# Replacements in a nanobody against a glutaredoxin domain-containing protein

The target is a glutaredoxin domain-containing protein from saccharomyceta.

Target sequence: MSDYNTKAKEIINSHQFVQFSANWCPDCVYANSVWSKFGVSDKVHVFDIGNLSKDEQAQWRDAFESVSKIRNLPTIFVNGKAWGTESELHKYESKGTLKDELSKIGLIN

Starting nanobody, numbered sequentially along the chain: QVQLQESGGGLVQAGGSLRLSCAVSGITDIAPLAYWYRQAPGKQRELVAIIFSAGSTMYADSAKGRFTISRDNTKNTVYLQMDNLKPEDTAVYYCNANWRGQSYWGQGTQVTVSS

Predicted starting complex, target first:
């Protein structure tokens, strides 16, 4: 329980851009497609739990929610802080501001 | 400057073993969190193992029971012991570590497992 929370914090702080993710999650697939579209997949550290046991996945999801206050998959962290989910990406894409928002966080130029 | 250098890769027959090393230079203390990743041709880089600052570990399902991540704090080195290797383990293996809020990657070491 608390051990997973400590581990989640370490993972969140391990890279400038971290995505808490699962390969079975369509919203995570969408987020990954956004990174690919902008050529930045190598900059986003994807911590993917989809190949772990169901019990492990549940523990990780509880831990990340406890730390971030967000249960959504994916949750995207920038510099150790929750930045958004696939909902933010969809919103920015529909507004035509996605490129600008990714530039603001330093993911693209 | 901080650098990570992987070594220990090579060609091995299925069922064999290799021990990868990730030597961390340019620091005076061990990196608190380290990862091993691998990337096969035409595939996305995938997580293999994590060793956390407190020494606990986590493994991808494909690695459980066959691979062991460990760390020697006196040598600033992270290891990946790979046993019972399979052709699907063929990939370039990368270590990654965080030190003082910055992430560092090695250049990778090739592991090739023949059937």

Every structure and effect described here is a computed prediction, not a measurement.

1. Would P32E, in the binder's CDR1, count as an affinity-maturing change? No, predicted affinity stays about flat. P32 only grazes target E10, and the glutamate finds no lasting partner, so there seems to be little to lose or gain. The starting nanobody remains the current lead.

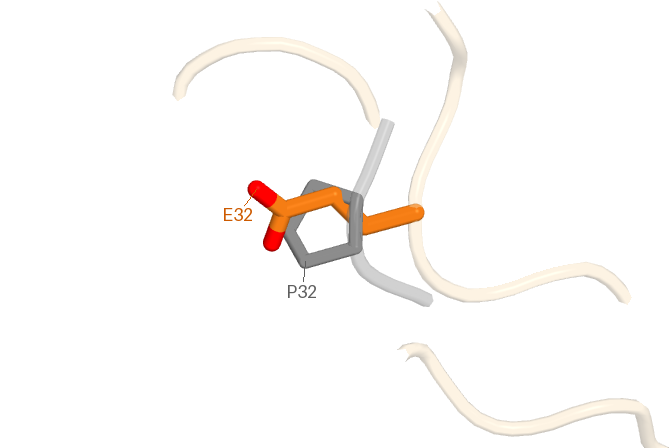
Binder replacement P32E, with the old side chain gray and the new one orange; target residues, blue in close-ups, are too distant to appear here. Each close-up shows one of several predicted models, with close polar atoms joined by dashes; only those that persist from model to model count as bonds in the text.

2. Say Y59P is built into CDR2: gain, loss, or no real change in binding? A predicted loss. Y59 makes only glancing contact with target L52, which hardly explains the result, and the candidate cannot be placed reliably on the target. Proline restricts the backbone and may disturb the neighbouring binder residue M58, which rests against target F47, L52 and W60.

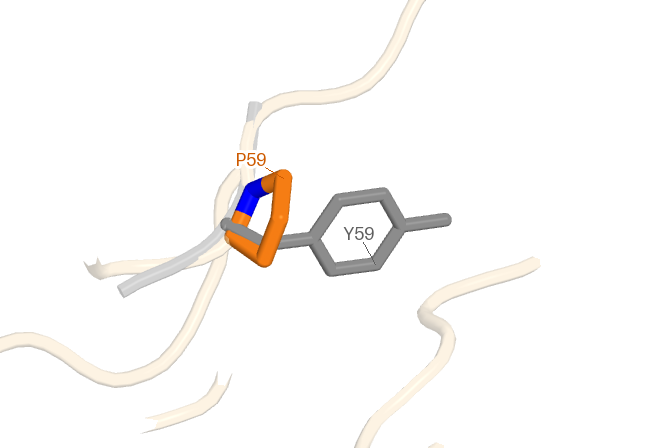
Binder replacement Y59P, with no target residue near enough to be drawn.

3. Where does the CDR1 candidate L33A land relative to the current lead? Far below it in the predictions. L33 lies against E10 on a target helix, whereas the alanine candidate has no dependable pose. A lone methyl group is probably too short to cover the same surface.

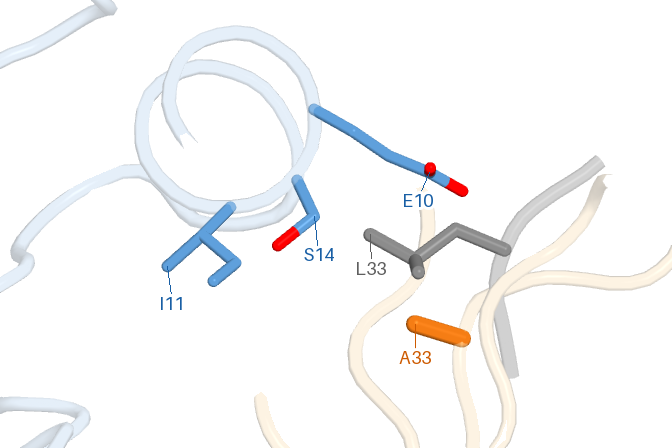
Binder replacement L33A beside target E10, I11 and S14.

4. Does L33Y, at the same position, bind less or more avidly than the current lead? Much less avidly, by prediction. The modelled complex is too uncertain to show what becomes of the contact with target E10. Since both alanine and tyrosine do badly, the site seems to need a moderate size, with an aromatic ring likely to crowd the helix.

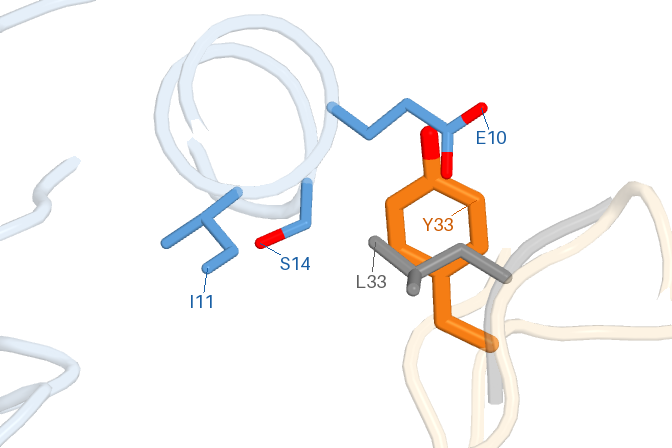
Binder replacement L33Y beside target E10, I11 and S14.

5. Gain, loss or no change from Y35P in CDR1? A large predicted loss. Y35 hydrogen-bonds to target S14 and lays its ring against target H15 and H45. Proline offers neither a hydroxyl nor an aromatic face, and it may also distort the backbone. With no reliable pose for the candidate, these causes cannot be separated.

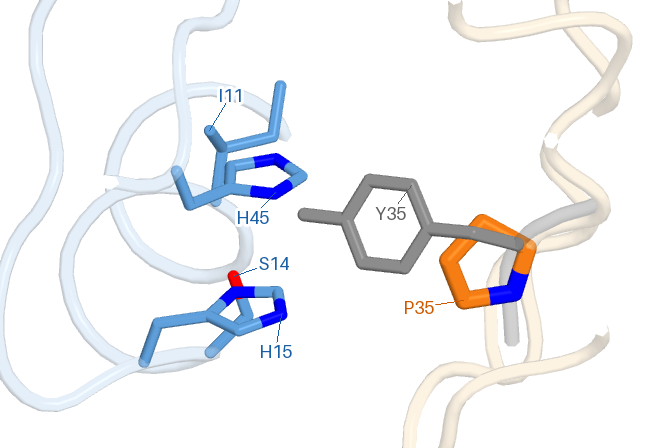
The Y35P candidate laid onto the earlier design's pose, with target I11, S14, H15 and H45.

6. Would F52D in CDR2 be considered an affinity-maturing change? No, it sharply erodes predicted affinity. F52 nestles among target K7, E10, I11 and W60, while the aspartate candidate finds no convincing placement. Aspartate probably gives up that nonpolar packing and brings a negative charge close to the already acidic E10.

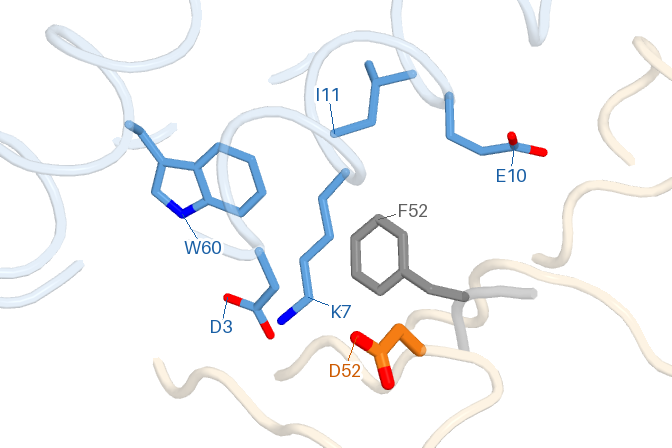
Binder replacement F52D among target D3, K7, E10, I11 and W60.

7. Say the binder receives Y35F/F52Y: gain, loss, or no real change? A large predicted loss. Position 35 loses the hydroxyl that bonds to target S14, and position 52 acquires one on the ring that sits against target K7, E10, I11 and W60. The resulting pose is uncertain, and either a missing hydrogen bond or a poorly accommodated hydroxyl could be responsible.

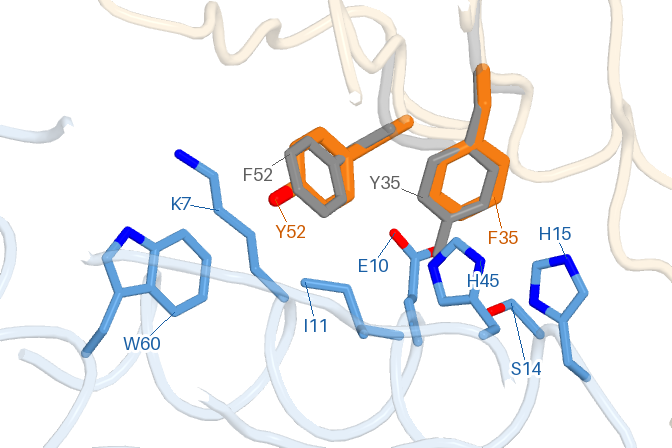
The Y35F/F52Y candidate laid onto the earlier design's pose, with target K7, E10, I11, S14, H15, H45 and W60.

8. Where does N96V, in CDR3, land relative to the current lead? Below it in predicted binding. The amide of N96 forms a hydrogen bond with target H15, which a valine side chain cannot do. Losing that polar partner is a plausible cause, although the candidate's own contacts cannot be read with confidence.

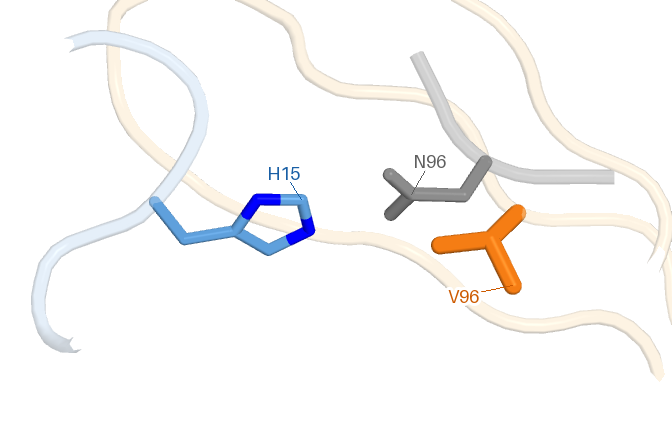
Binder replacement N96V next to target H15.

9. Does the Y35A candidate bind the target less or more avidly than the current lead? It is predicted to bind far less avidly. Alanine removes the groups that meet target S14, H15 and H45, and no trustworthy pose emerges. Because alanine is much gentler on a backbone than proline, the result suggests that the tyrosine side chain itself matters.

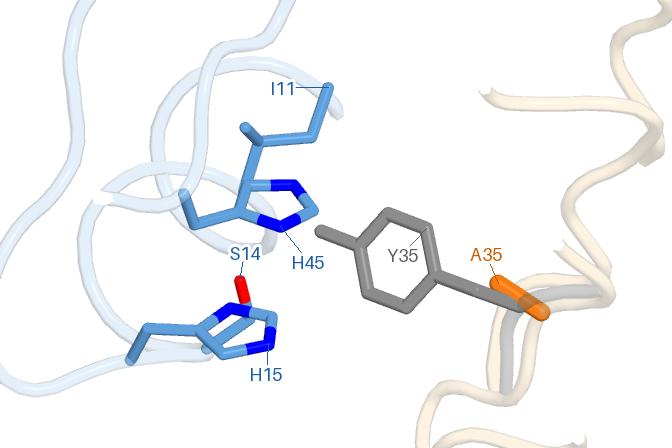
The Y35A candidate laid onto the earlier design's pose, with target I11, S14, H15 and H45.

10. Gain, loss or no change from L33I/G101K, in CDR1 and CDR3? A predicted gain, and this candidate becomes the current lead. Where leucine rests only on target E10, isoleucine also reaches I11 and S14, perhaps because branching nearer the backbone fits the helix better at the same size. G101 has no stable partner, while K101 brushes target Q16. In the framework, binder K64 gains a salt bridge with target E56, and binder D61 bonds to the backbone of target S53, though it also nears the like charge of E56. Neither replacement is tested alone, so the credit belongs to the pair.

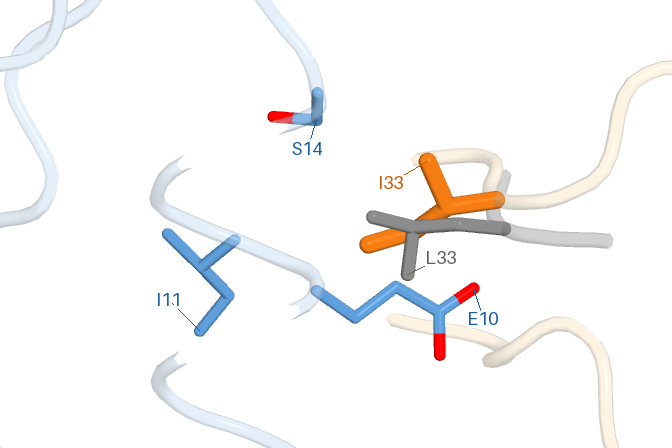
Binder replacement L33I beside target E10, I11 and S14.

11. Would S53L/S56A, in the binder's CDR2, mature affinity? No, it is expected to erode affinity severely. Binder S53 holds target E10 through both backbone and side-chain hydrogen bonds, whereas binder S56 merely skims target K7. A hydroxyl suits a carboxylate and leucine does not, so S53L is the likelier cause. That remains an inference, since the replacements come together and the new pose is unresolved.

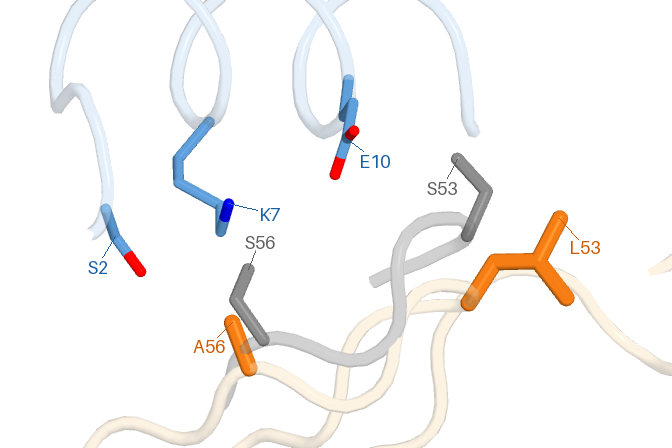
Binder replacements S53L/S56A with target S2, K7 and E10.

12. Say I33K/K101T goes into the binder: gain, loss, or no real change? A large computed loss. I33 covers target E10, I11 and S14, while K101 only just reaches target Q16. Lysine at 33 might seem a natural partner for E10, but the candidate settles into no clear pose. The site may need compact nonpolar packing more than an opposite charge, though K101T could contribute.

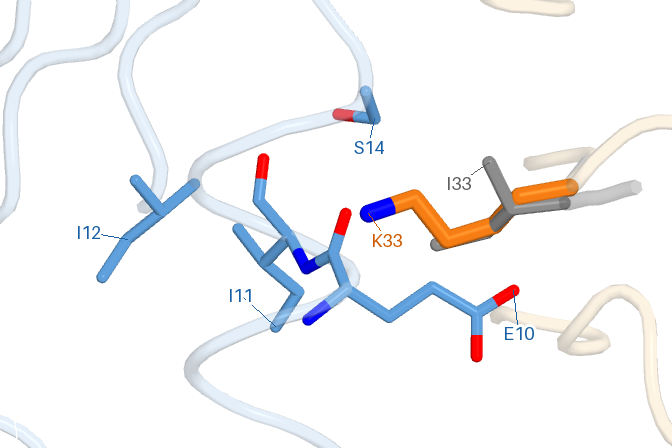
Binder replacement I33K, with the candidate laid onto the earlier design's pose beside target E10, I11, I12 and S14.

13. Where does the CDR2 candidate M58W land relative to the current lead? Far above it in predicted binding, and it takes over as the current lead. Methionine touches target F47, L52 and W60. Tryptophan leaves F47 but keeps L52 and W60, spreads onto target Y4, K7 and E56, and hydrogen-bonds to Y4. The broad indole probably fills this partly aromatic patch better than a thin, flexible chain does. Nearby, binder Y35 leaves target S14 and H15 to bond with H45 and lean on F47. Binder Y37 loses its own bond to H45, and binder Q44 gains one to target N23.

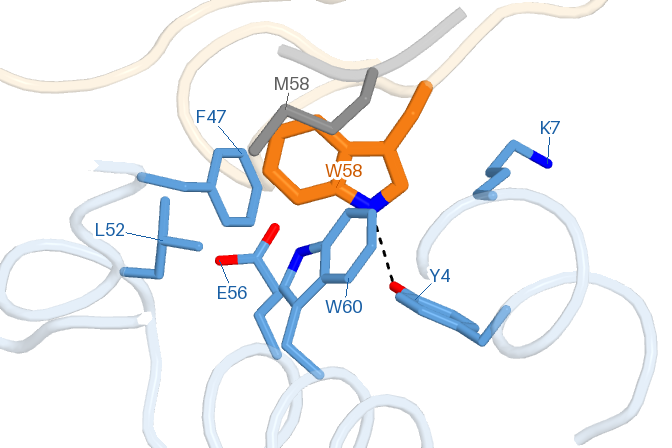
Binder replacement M58W among target Y4, K7, F47, L52, E56 and W60.

14. Does S56K/S103I, in CDR2 and CDR3, bind less or more avidly than the current lead? Far less avidly, as modelled. Both serines touch the target only lightly, S56 at K7 and S103 at H15 and H45. K56 forms a salt bridge with target D3, I103 presses against target H15, K43, V44 and H45, and the backbone of binder T57 bonds to target K7. However, binder Y35 loses its bond to target H45, and binder W58 and D61 come away from target K7 and E56, respectively. These losses may outweigh the additions, but the contacts do not clearly explain so large a drop.

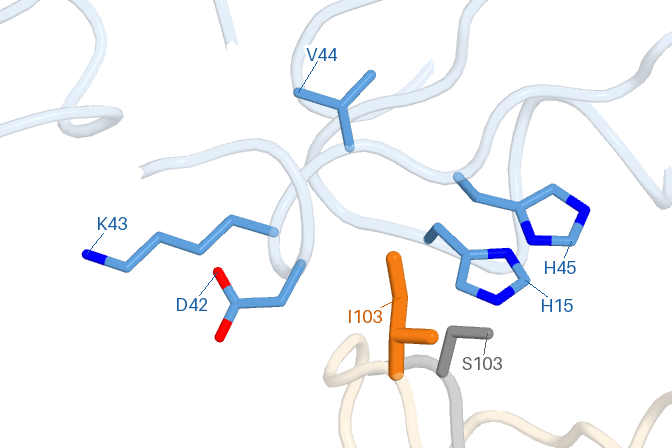
Binder replacement S103I with target H15, D42, K43, V44 and H45.

15. Gain, loss or no change from P32F/I33R in CDR1? A large loss is predicted. P32 scarcely meets target E10, I33 now sits against target E10 and I11, and the candidate has no reliable placement. The result echoes the lysine candidate and hints that a long, charged side chain fits poorly at 33, although a second replacement again clouds the cause.

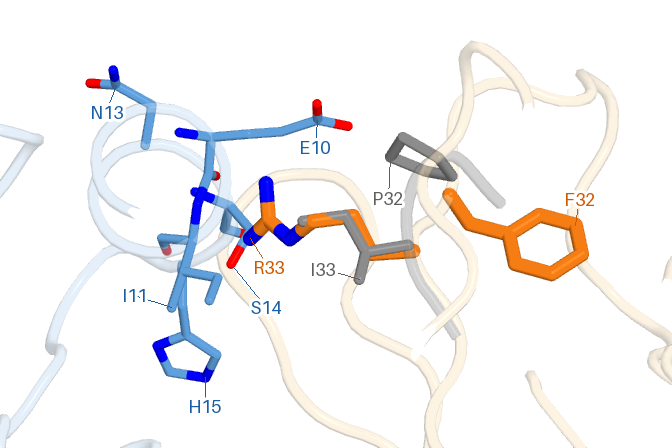
The P32F/I33R candidate laid onto the earlier design's pose, with target E10, I11, N13, S14 and H15.

16. Would F52L count as an affinity-maturing change? No, predicted affinity falls steeply. F52 lies across target K7, E10 and I11, but with leucine the pose shifts and the side chain meets target F47 instead. Binder I33 loses target I11, and binder K101 loses its hydrogen bonds to the backbone of target N13 and Q16. Hydrophobicity alone appears insufficient, and the flat ring may help set the binder's position on the helix.

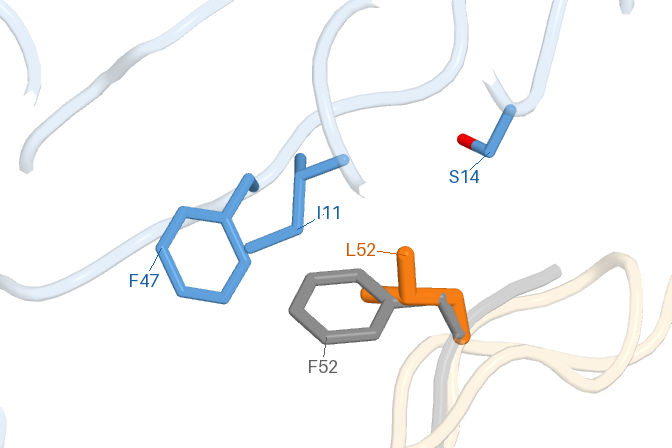
Binder replacement F52L, with the old binder laid onto the new pose beside target I11, S14 and F47.

17. Say N98T is introduced into CDR3: gain, loss, or no real change in binding? A predicted gain, which makes this candidate the current lead. By this stage N98 only grazes target S14 and H15, whereas threonine sits snugly against both. Binder K101 also settles onto S14 and binder S103 bonds to H15, while I33 loses target I11 and K101 loses its backbone bond with target Q16. The short, branched side chain may let the loop seat better at the end of the helix.

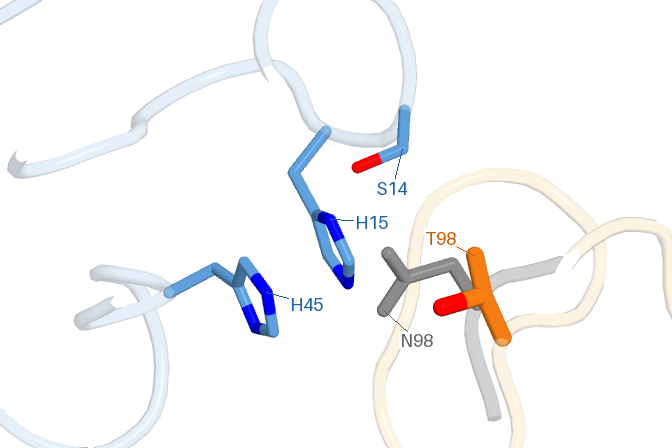
Binder replacement N98T with target S14, H15 and H45.

18. Where does Y35F on its own land relative to the current lead? Below it in the predictions. Phenylalanine keeps the ring against target H45 and F47 but cannot make the hydrogen bond to H45. Binder I33 also parts from target E10, T98 from target S14, and K101 from the backbone of target N13. The hydroxyl therefore seems to matter in its own right, perhaps by keeping neighbouring contacts aligned.

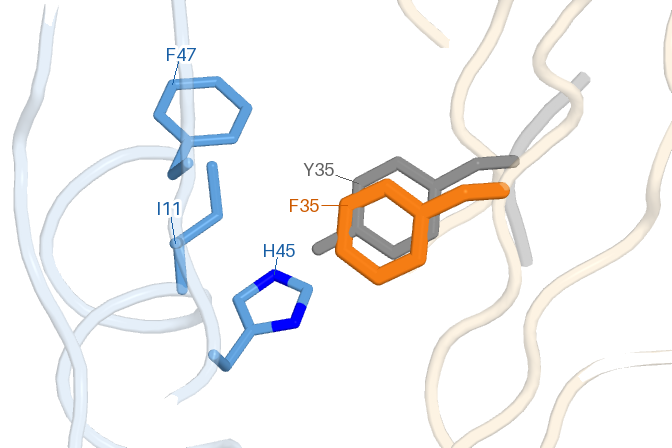
Binder replacement Y35F with target I11, H45 and F47.

19. Does the F52I candidate bind less or more avidly than the current lead? Less avidly, by prediction. Isoleucine retains target K7 and E10 but gives up I11. Binder I33 picks up I11 and binder S56 bonds to K7, while W58 loses touch with target E56. As with leucine, an aliphatic side chain seems unable to stand in for the broad face of phenylalanine.

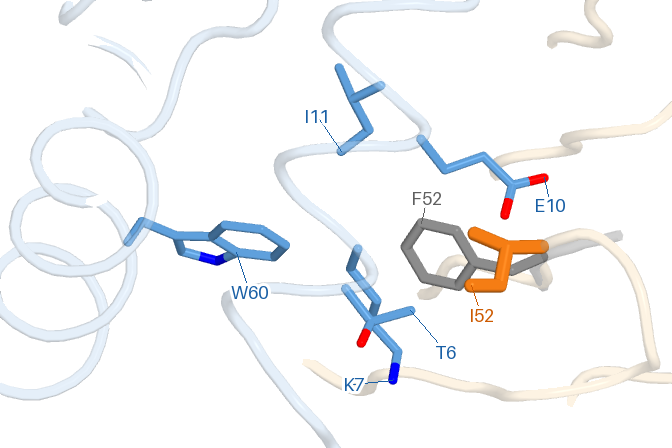
Binder replacement F52I among target T6, K7, E10, I11 and W60.

The best design overall is candidate 17, which carries L33I/M58W/N98T/G101K. Its predicted binding is far better than that of the starting nanobody, and its interface is modelled with confidence.

Final sequence: QVQLQESGGGLVQAGGSLRLSCAVSGITDIAPIAYWYRQAPGKQRELVAIIFSAGSTWYADSAKGRFTISRDNTKNTVYLQMDNLKPEDTAVYYCNATWRKQSYWGQGTQVTVSS

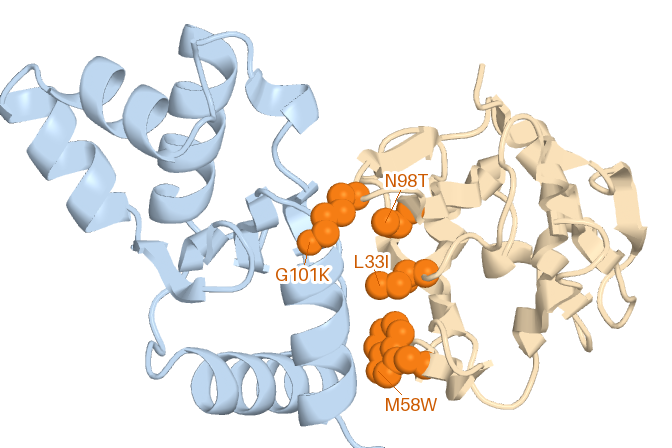
The whole final complex, with the target pale blue, the binder pale orange and the side chains that differ from the start as orange spheres.

Against this target, the predictions favor a binder anchored by aromatic side chains. Tryptophan at binder position 58 spans target Y4, K7, L52, E56 and W60. Phenylalanine at 52 covers target K7, E10 and I11, and tyrosine at 35 gives a ring to target H45 and F47 and a hydroxyl to H45. Binder L47 and I50 add nonpolar contact with target F47, though neither is varied here.

Around these anchors, the predictions favor a medium-sized aliphatic residue at 33, a serine at 53 to hydrogen-bond with target E10, and threonine at 98 against target S14 and H15. Small polar residues at 96 and 103 appear to suit the surroundings of H15. Isoleucine at 33 and lysine at 101 are supported only as a pair, and the evidence for the serines at 53 and 103 also comes from paired replacements.

The predictions argue against removing the ring at 52, the ring or hydroxyl at 35, or the amide at 96. They also disfavor proline at 59 and a tiny, bulky or, less certainly, positively charged residue at 33. Even an added salt bridge and wider packing can accompany weaker predicted binding, so each new contact is best weighed against what the aromatic anchors lose.